# Side-chain replacements in a minibinder against dephospho-CoA kinase

The target is dephospho-CoA kinase from Paludibacter: MVIVGITGGIGSGKSVISKLLVAMGYPVYDSDAEAKKIMQYDLSVIKALQLEFGENTYLNNQLNKQHLAGEVFGNPERLRALNAIVHPAVKRDFQAWAKQQSNPVVFLETAILFESGFNSETHKVILVTAPLDIRIERVVRRDQCTQEQVMQRIAQQWTEEAKALKSDFIIVNDGQHSLIKQTEKIISELTQ

The starting binder, 64 residues long, is: MKITLEEGEKEVDKVKSRQELVKLLVRFYDENEDFSELKELLEAIAKNHPKYADLAEILLTQFD

Predicted starting complex, target first:
């Protein structure tokens, strides 16, 4: 089994590539979506979060997102404590999910592949990229935020150069290059 | 040799899998080297081929 990471900086459009792969019949693990499910339903994670952040972390058997956001807002140590509970659970869930897949190639989508060290779970990495101005425009339009807010978020991630050095494949999502051609070429190489 | 839009649509009717469709779309793009003709074929697929409409609609987002 070949595990392929899909990552990209904010505004690169990596989710489009993941959706395309799903539509092509490939299994894709969406780490962001699965993390939310784990925090909602995994009893060991729920207990650990309640111990760390209090019983009010859950209301009516639902994750109290506002309480949790308030606990970690502006507090890097509390955010690290949250991640120390959630990230290992996501890693275990991905490993179990991957073992159940019959496809010889599976994909792991995460925006923080390198930042989290989750690339250690992968054999190959696809970096989805786009020109900076295009990325900024996409995020401003999507999130109804300022260009300055987008630049601050970009500054919190690894540089595109650093990611590219650790990636096996690059997909350019700039509206000028065929996504289907780039993706099919990568799939062809992975399945030889 | 260039594949016309009409010829591309006829080839889509013969496709039996998503993998075959992907290869057709790549070949159509390579032989025409015209991004706007690829867009037109994708629009035809989204309209006329419910089985593959989801894939076509995803690819159409690259033109927005």
């Amino acid at each position: 089994m070949v595990i392929v990471g899909i990552t990209g900086g904010i505004g690169s459009g990596k989710s489009v590539i993941s959706k395309l792969l799903v539509a092509m019949g490939y299994p894709v693990y969406d780490s962001d979506a699965e993390a939310k499910k784990i925090m909602q339903y995994d009893l060991s994670v729920i207990k650990a979060l309640q111990l760390e952040f209090g019983e009010n972390t859950y209301l009516n058997n639902q994750l109290n997102k506002q309480h949790l956001a308030g606990e970690v807002f502006g507090n890097p140590e509390r955010l690290r404590a949250l991640n120390a509970i959630v990230h290992p659970a996501v890693k275990r869930d991905f490993q179990a999910w991957a073992k159940q897949q019959s496809n010889p190639v599976v994909f792991l989508e995460t925006a923080i592949l390198f930042e989290s060290g989750f690339n250690s779970e992968t054999h190959k990495v696809i970096l989805v990229t786009a020109p900076l101005d295009i990325r900024i425009e996409r995020v401003v339009r999507r999130d109804q935020c300022t260009q300055e807010q987008v630049m601050q978020r970009i500054a919190q991630q690894w540089t595109e150069e650093a990611k590219a050095l650790k990636s096996d494949f690059i997909i350019v999502n700039d509206g000028q290059h065929s996504l289907i051609k780039q993706t099919e070429k990568i799939i062809s190489e992975l399945t030889q | 040799m260039k594949i016309t839009l009409e010829e591309g649509e006829k080839e889509v009717d013969k496709v039996k899998s998503r993998q075959e469709l992907v290869k057709l779309l790549v070949r159509f793009y390579d032989e025409n080297e015209d991004f706007s003709e690829l867009k037109e074929l994708l629009e035809a697929i989204a309209k006329n081929h419910p089985k593959y409409a989801d894939l076509a609609e995803i690819l159409l987002t690259q033109f927005d």

The target site combines a helical patch (V16, K19, L20, A23, M24) with a loop and helix spanning G175 to E184. Binder helices 2, 3 and 4 face it. All structures here are computer models, and all binding outcomes are predictions drawn from them.

Each variant is built on, and compared with, the best design so far, called the current lead. Residues belong to the binder unless marked as the target's.

## V15T

Problem: What happens when loop residue V15 becomes a polar threonine?

Solution: The variant is predicted to bind more weakly, with no reliable placement on the target. V15 has no lasting target contact, so it may instead support the binder's fold.

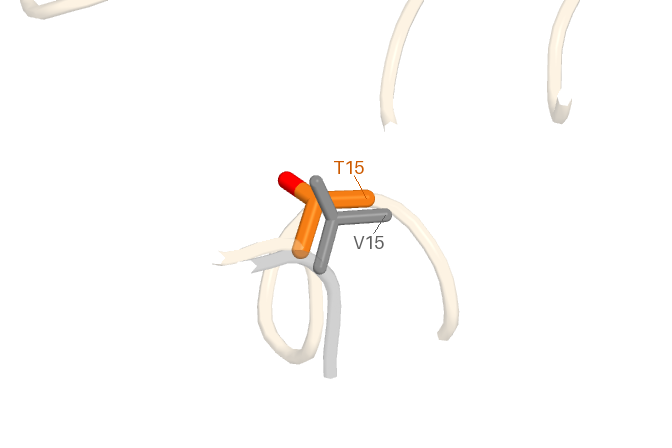
V15T, with no target residue near enough to draw; close-ups show old side chains in gray, new ones in orange and target residues in blue. In every panel, a dashed line is a polar contact in that particular model; a bond that most other predictions lack is treated as absent in the text.

## I3M + L25I + F35L

Problem: How do three hydrophobic replacements, near the N-terminus and in helices 2 and 3, fare together?

Solution: Predicted binding is about the same. Position 3 stays off the target, while I25 rests against target I180, which L25 only grazes. L35 trades phenylalanine's contacts with target G175, H177 and S178 for Q176, and Q62 loses its hydrogen bond to the target L179 backbone. Gains and losses may cancel.

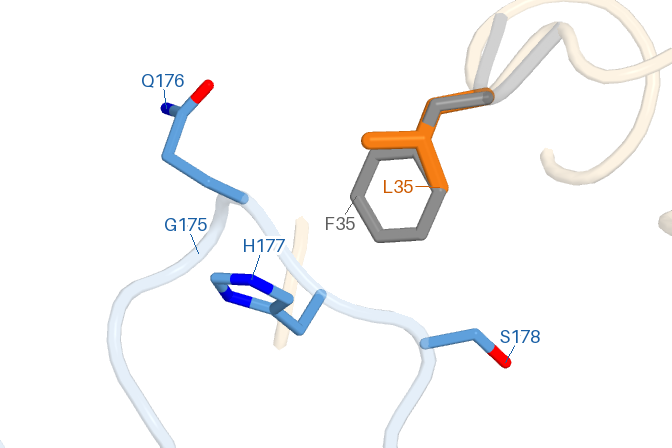
F35L beside target G175, Q176, H177 and S178.

## V22I

Problem: Does an extra methyl group at position 22 of helix 2 help?

Solution: A weaker binder is expected. Both side chains meet target M24, I180 and E184, so the contacts offer no explanation, though isoleucine may crowd a space that valine already fills.

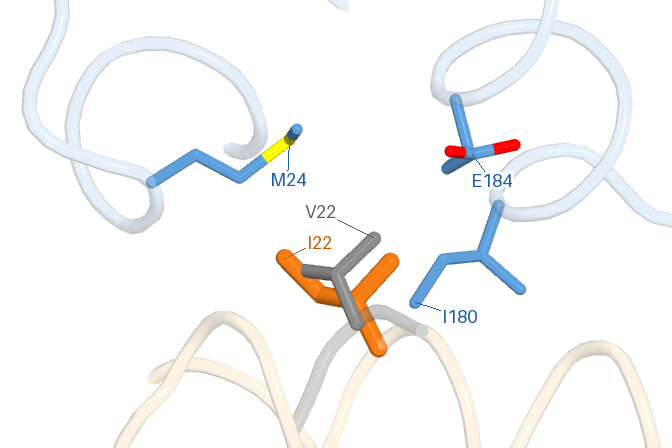
V22I beside target M24, I180 and E184.

## R18W + V26N + I58D

Problem: What follows from tryptophan and asparagine in helix 2, with aspartate in helix 4?

Solution: Binding is predicted to weaken, and the docking becomes uncertain. In the current lead, R18 hydrogen-bonds to the target A23 backbone, V26 meets target I180, K181 and E184, and I58 covers target K19 and L20. Polar groups probably suit the latter two hydrophobic positions poorly, but no single replacement can be blamed.

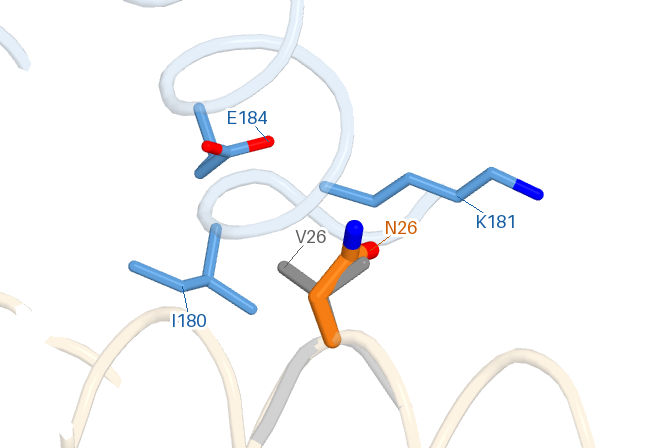
V26N overlaid on the earlier design's pose, with target I180, K181 and E184.

## L25V

Problem: Can L25 in helix 2 be shortened to valine?

Solution: This variant is predicted to bind far more weakly and has no dependable pose. L25 only brushes target I180, and isoleucine was tolerated here alongside other replacements, so the larger side chain may be needed in the binder's core.

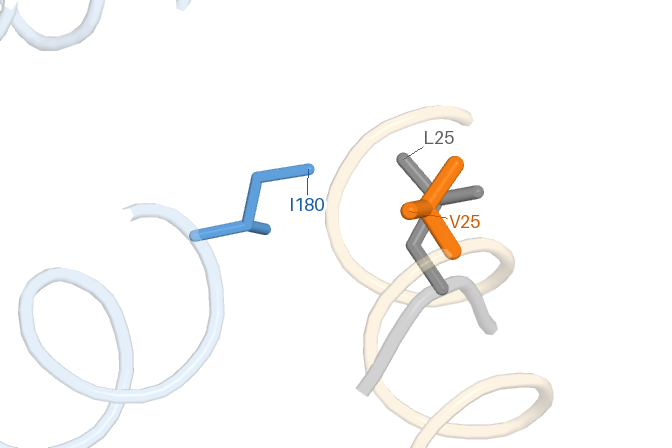
L25V beside target I180.

## L38H

Problem: What does a more polar histidine do in place of L38 in helix 3?

Solution: The variant is predicted to bind more tightly and becomes the current lead. L38 skims target S178, whereas H38 has no persistent target contact, and F35 loses target H177 and S178. These contacts do not explain the gain.

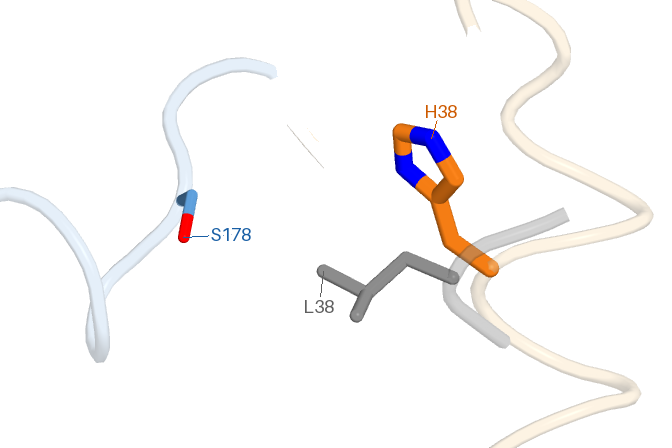
L38H beside target S178.

## V26A + Y29W + L59K

Problem: How do a smaller residue and a larger ring in helix 2 combine with a new charge in helix 4?

Solution: A far weaker binder is expected, and no convincing complex emerges. V26, Y29 and L59 all touch target I180 in the current lead, and L59 also meets target L20. A cavity, crowding or a buried charge could each disrupt this hydrophobic cluster.

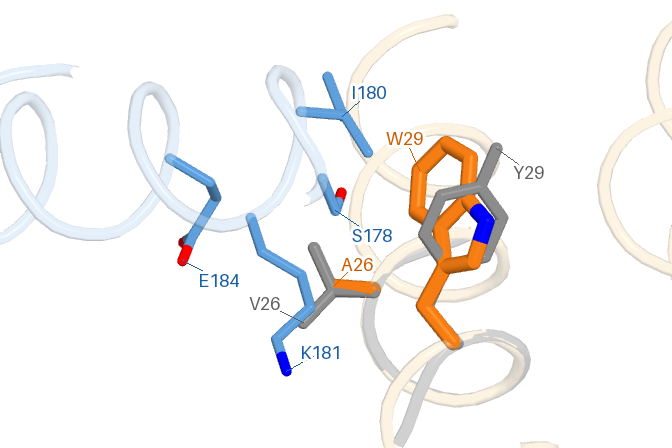
Y29W and V26A overlaid on the earlier design's pose, with target S178, I180, K181 and E184.

## F35L + L55I + I58V

Problem: What comes of three conservative replacements in helices 3 and 4?

Solution: Predicted binding hardly moves. L35 gives up a faint contact with target Q176, I55 keeps target A23, and V58 keeps target K19 and L20. D54 now reaches target A23, and Q62 gains a hydrogen bond to the target H177 backbone. The current lead stays.

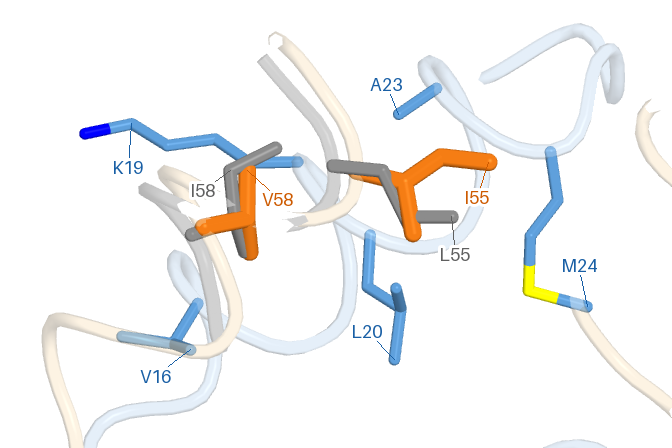
I58V and L55I beside target V16, K19, L20, A23 and M24.

## R18K

Problem: Can lysine, also positive, stand in for R18 in helix 2?

Solution: The prediction is weaker binding. Arginine lies against target A23 and hydrogen-bonds to its backbone, while the shorter lysine scarcely reaches it here. Losing that hold plausibly accounts for the drop.

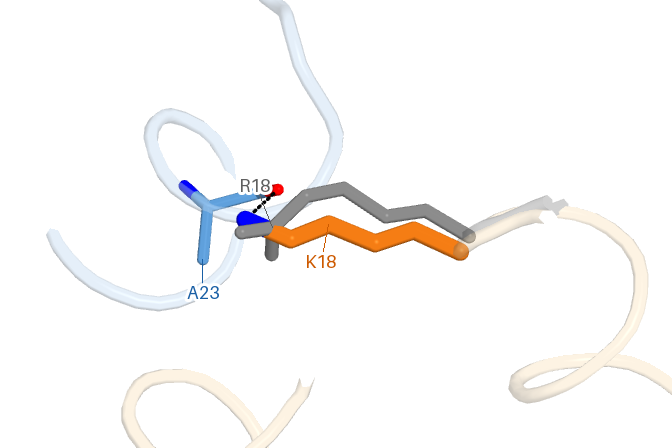
R18K beside target A23.

## L55I

Problem: What does isoleucine at position 55 of helix 4 do alone?

Solution: This is expected to be a stronger binder, and it becomes the current lead. Both isomers contact target A23, but Q62 again gains the hydrogen bond to the target H177 backbone. The different branching may subtly reseat helix 4.

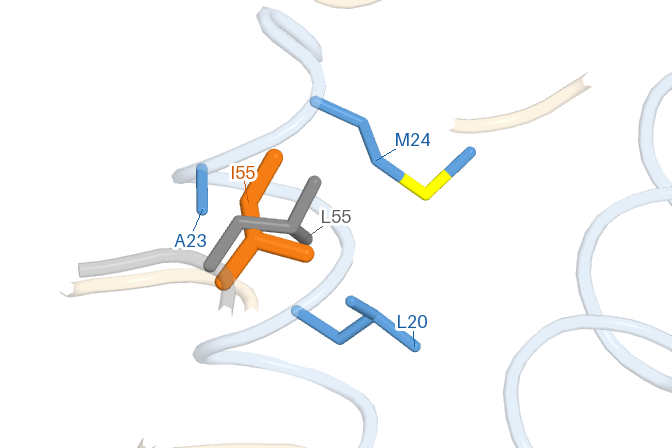
L55I beside target L20, A23 and M24.

## K10R

Problem: Does exchanging lysine for arginine in helix 1 matter?

Solution: Essentially no change in binding is predicted. The charge is preserved and neither side chain holds the target. F35 picks up target Q176, without evident benefit.

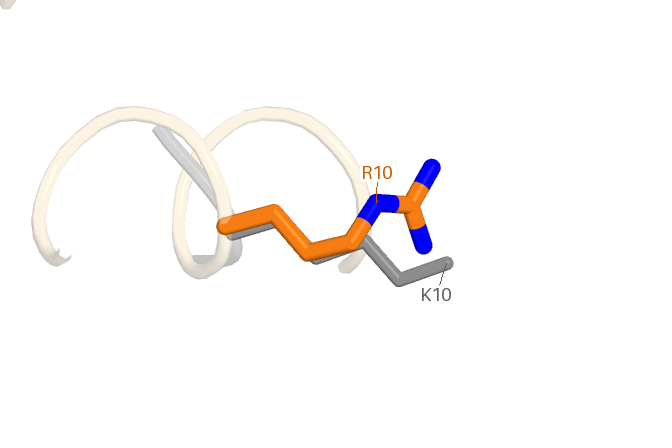
K10R, with no target residue near enough to draw.

## I58V

Problem: What does shortening I58 in helix 4 do alone?

Solution: The variant is predicted to bind more weakly. Valine retains target K19 and L20 and adds V16, but Q62 loses its hydrogen bond to the target L179 backbone. The smaller residue may shift the helix, and may have masked the benefit of L55I in the earlier combination.

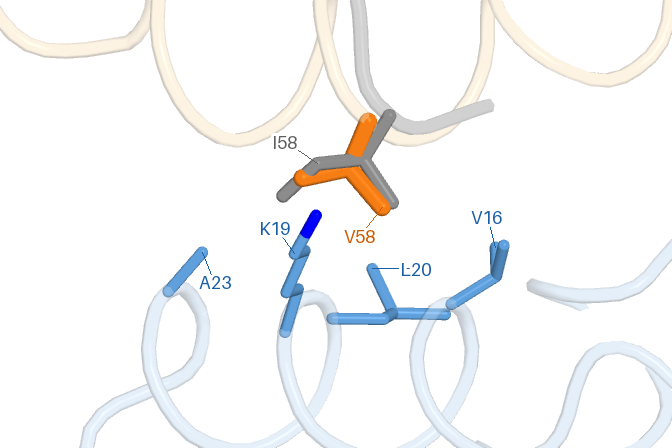
I58V beside target V16, K19, L20 and A23.

## R18I + Q19N + V22A

Problem: How does helix 2 respond to three shorter side chains?

Solution: Far weaker binding is predicted. I18 touches target M24 but cannot make arginine's hydrogen bond, while N19, like Q19, just grazes that methionine. A22 keeps target I180 but loses M24 and E184. New contacts from F35 to target G175 and I55 to target L20 apparently cannot compensate, and Q62 loses its bond to target H177.

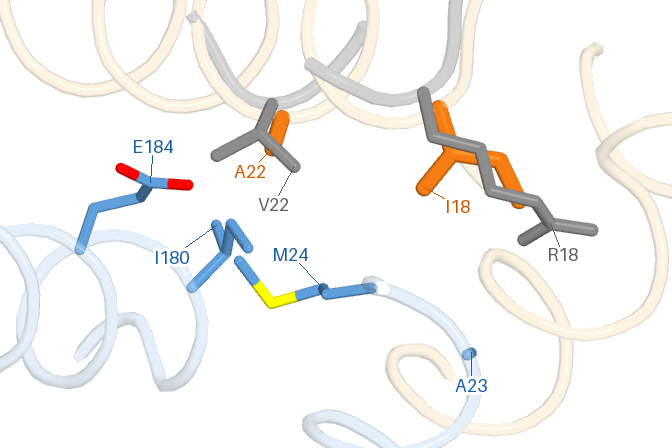
V22A and R18I beside target A23, M24, I180 and E184.

## R18K + E33K + E40K

Problem: What happens with lysines in helix 2, the following loop and helix 3?

Solution: The variant is predicted to bind more tightly and takes over as the current lead. This time K18 keeps the hydrogen bond to the target A23 backbone. K33 sits near the like-charged target K181, and K40 has no stable target contact. F35 gains target G175, while Y29 loses target I180. The contacts give no clear reason for the improvement, so credit goes to the set.

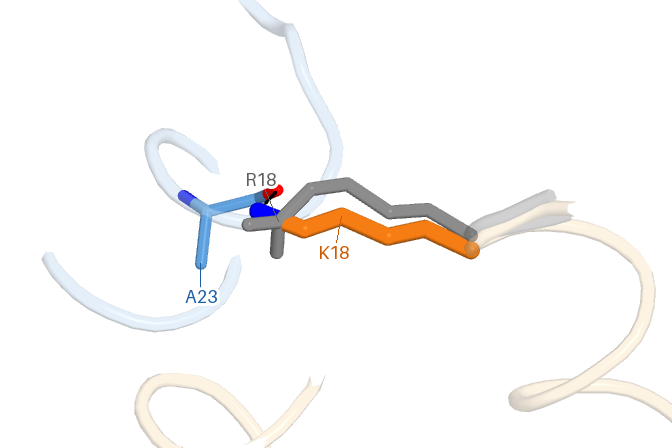
R18K beside target A23.

## K51Q + I58V + Q62L

Problem: How does a loop glutamine combine with valine and leucine in helix 4?

Solution: A weaker binder is expected. Position 51 stays off the target, and V58 drops target V16. L62 still touches target L179, but its side chain cannot hydrogen-bond. K18 and I55 gain target M24, F35 loses target G175, and Y29 trades target S178 and K181 for I180. Since I58V was unfavorable alone, the cost of Q62L is unclear.

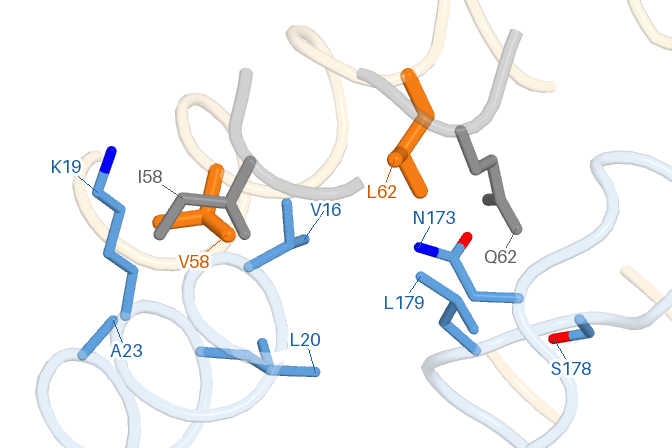
I58V and Q62L beside target V16, K19, L20, A23, N173, S178 and L179.

## E37D

Problem: Does a shorter acidic residue in helix 3 make a difference?

Solution: Binding is predicted to stay much the same. The charge is kept, and neither residue engages the target.

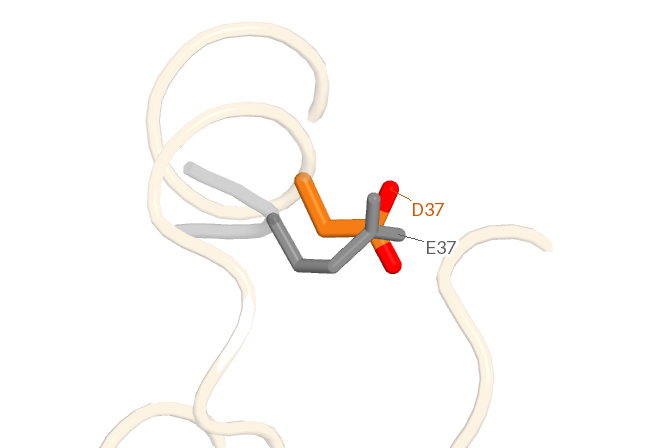
E37D, with no target residue near enough to draw.

## I3M

Problem: What does methionine at loop position 3 do alone?

Solution: Predicted binding is effectively unchanged. Neither side chain settles on the target, and although V26 loses target I180 and F35 loses target G175, no cost is apparent.

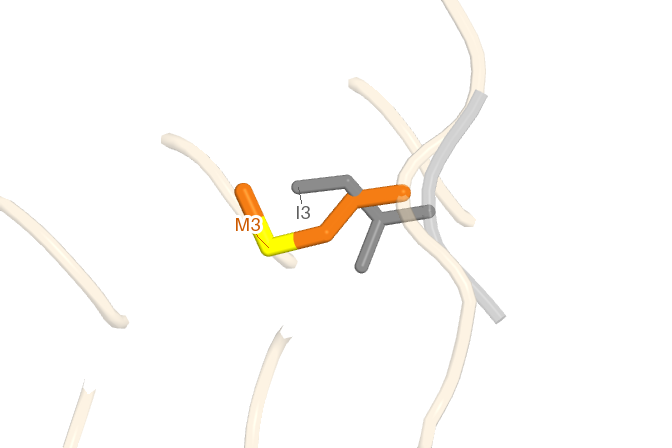
I3M, with no target residue near enough to draw.

## What this target wants

The best design carries R18K + E33K + L38H + E40K + L55I: MKITLEEGEKEVDKVKSKQELVKLLVRFYDENKDFSEHKKLLEAIAKNHPKYADIAEILLTQFD

Its interface is modelled with confidence, and it is predicted to bind far more tightly than the starting binder.

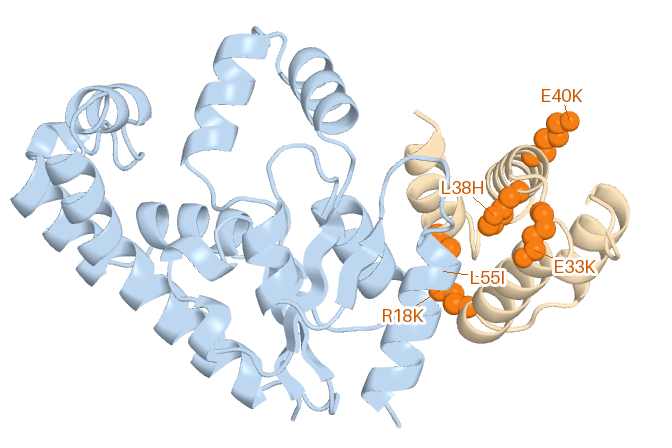
The final complex, with the target pale blue, the binder pale orange and side chains that differ from the start as orange spheres.

The predictions favor a closely fitted hydrophobic center. V22, V26 and L59 surround target I180, I58 and L59 cover target L20, and I55 meets target A23. Shape matters: valine is preferred to isoleucine at 22, isoleucine to valine at 58, and isoleucine to leucine at 55.

Around that center, the favored design has a long hydrogen-bond donor at 18 for the target A23 backbone, Q62 bonded to the target L179 backbone, and D30 in a salt bridge with target K181. Y29 lies against target S178 and K181, and F35 covers the target's G175 to S178 loop, although leucine there was tolerated in combinations. H38 is favored, as are the three lysines together, for unclear reasons.

The predictions argue against combinations that put polar or charged groups at 26, 58 or 59, or alanine at 22 or 26. They also disfavor V15T and L25V, which may disturb the binder's own fold.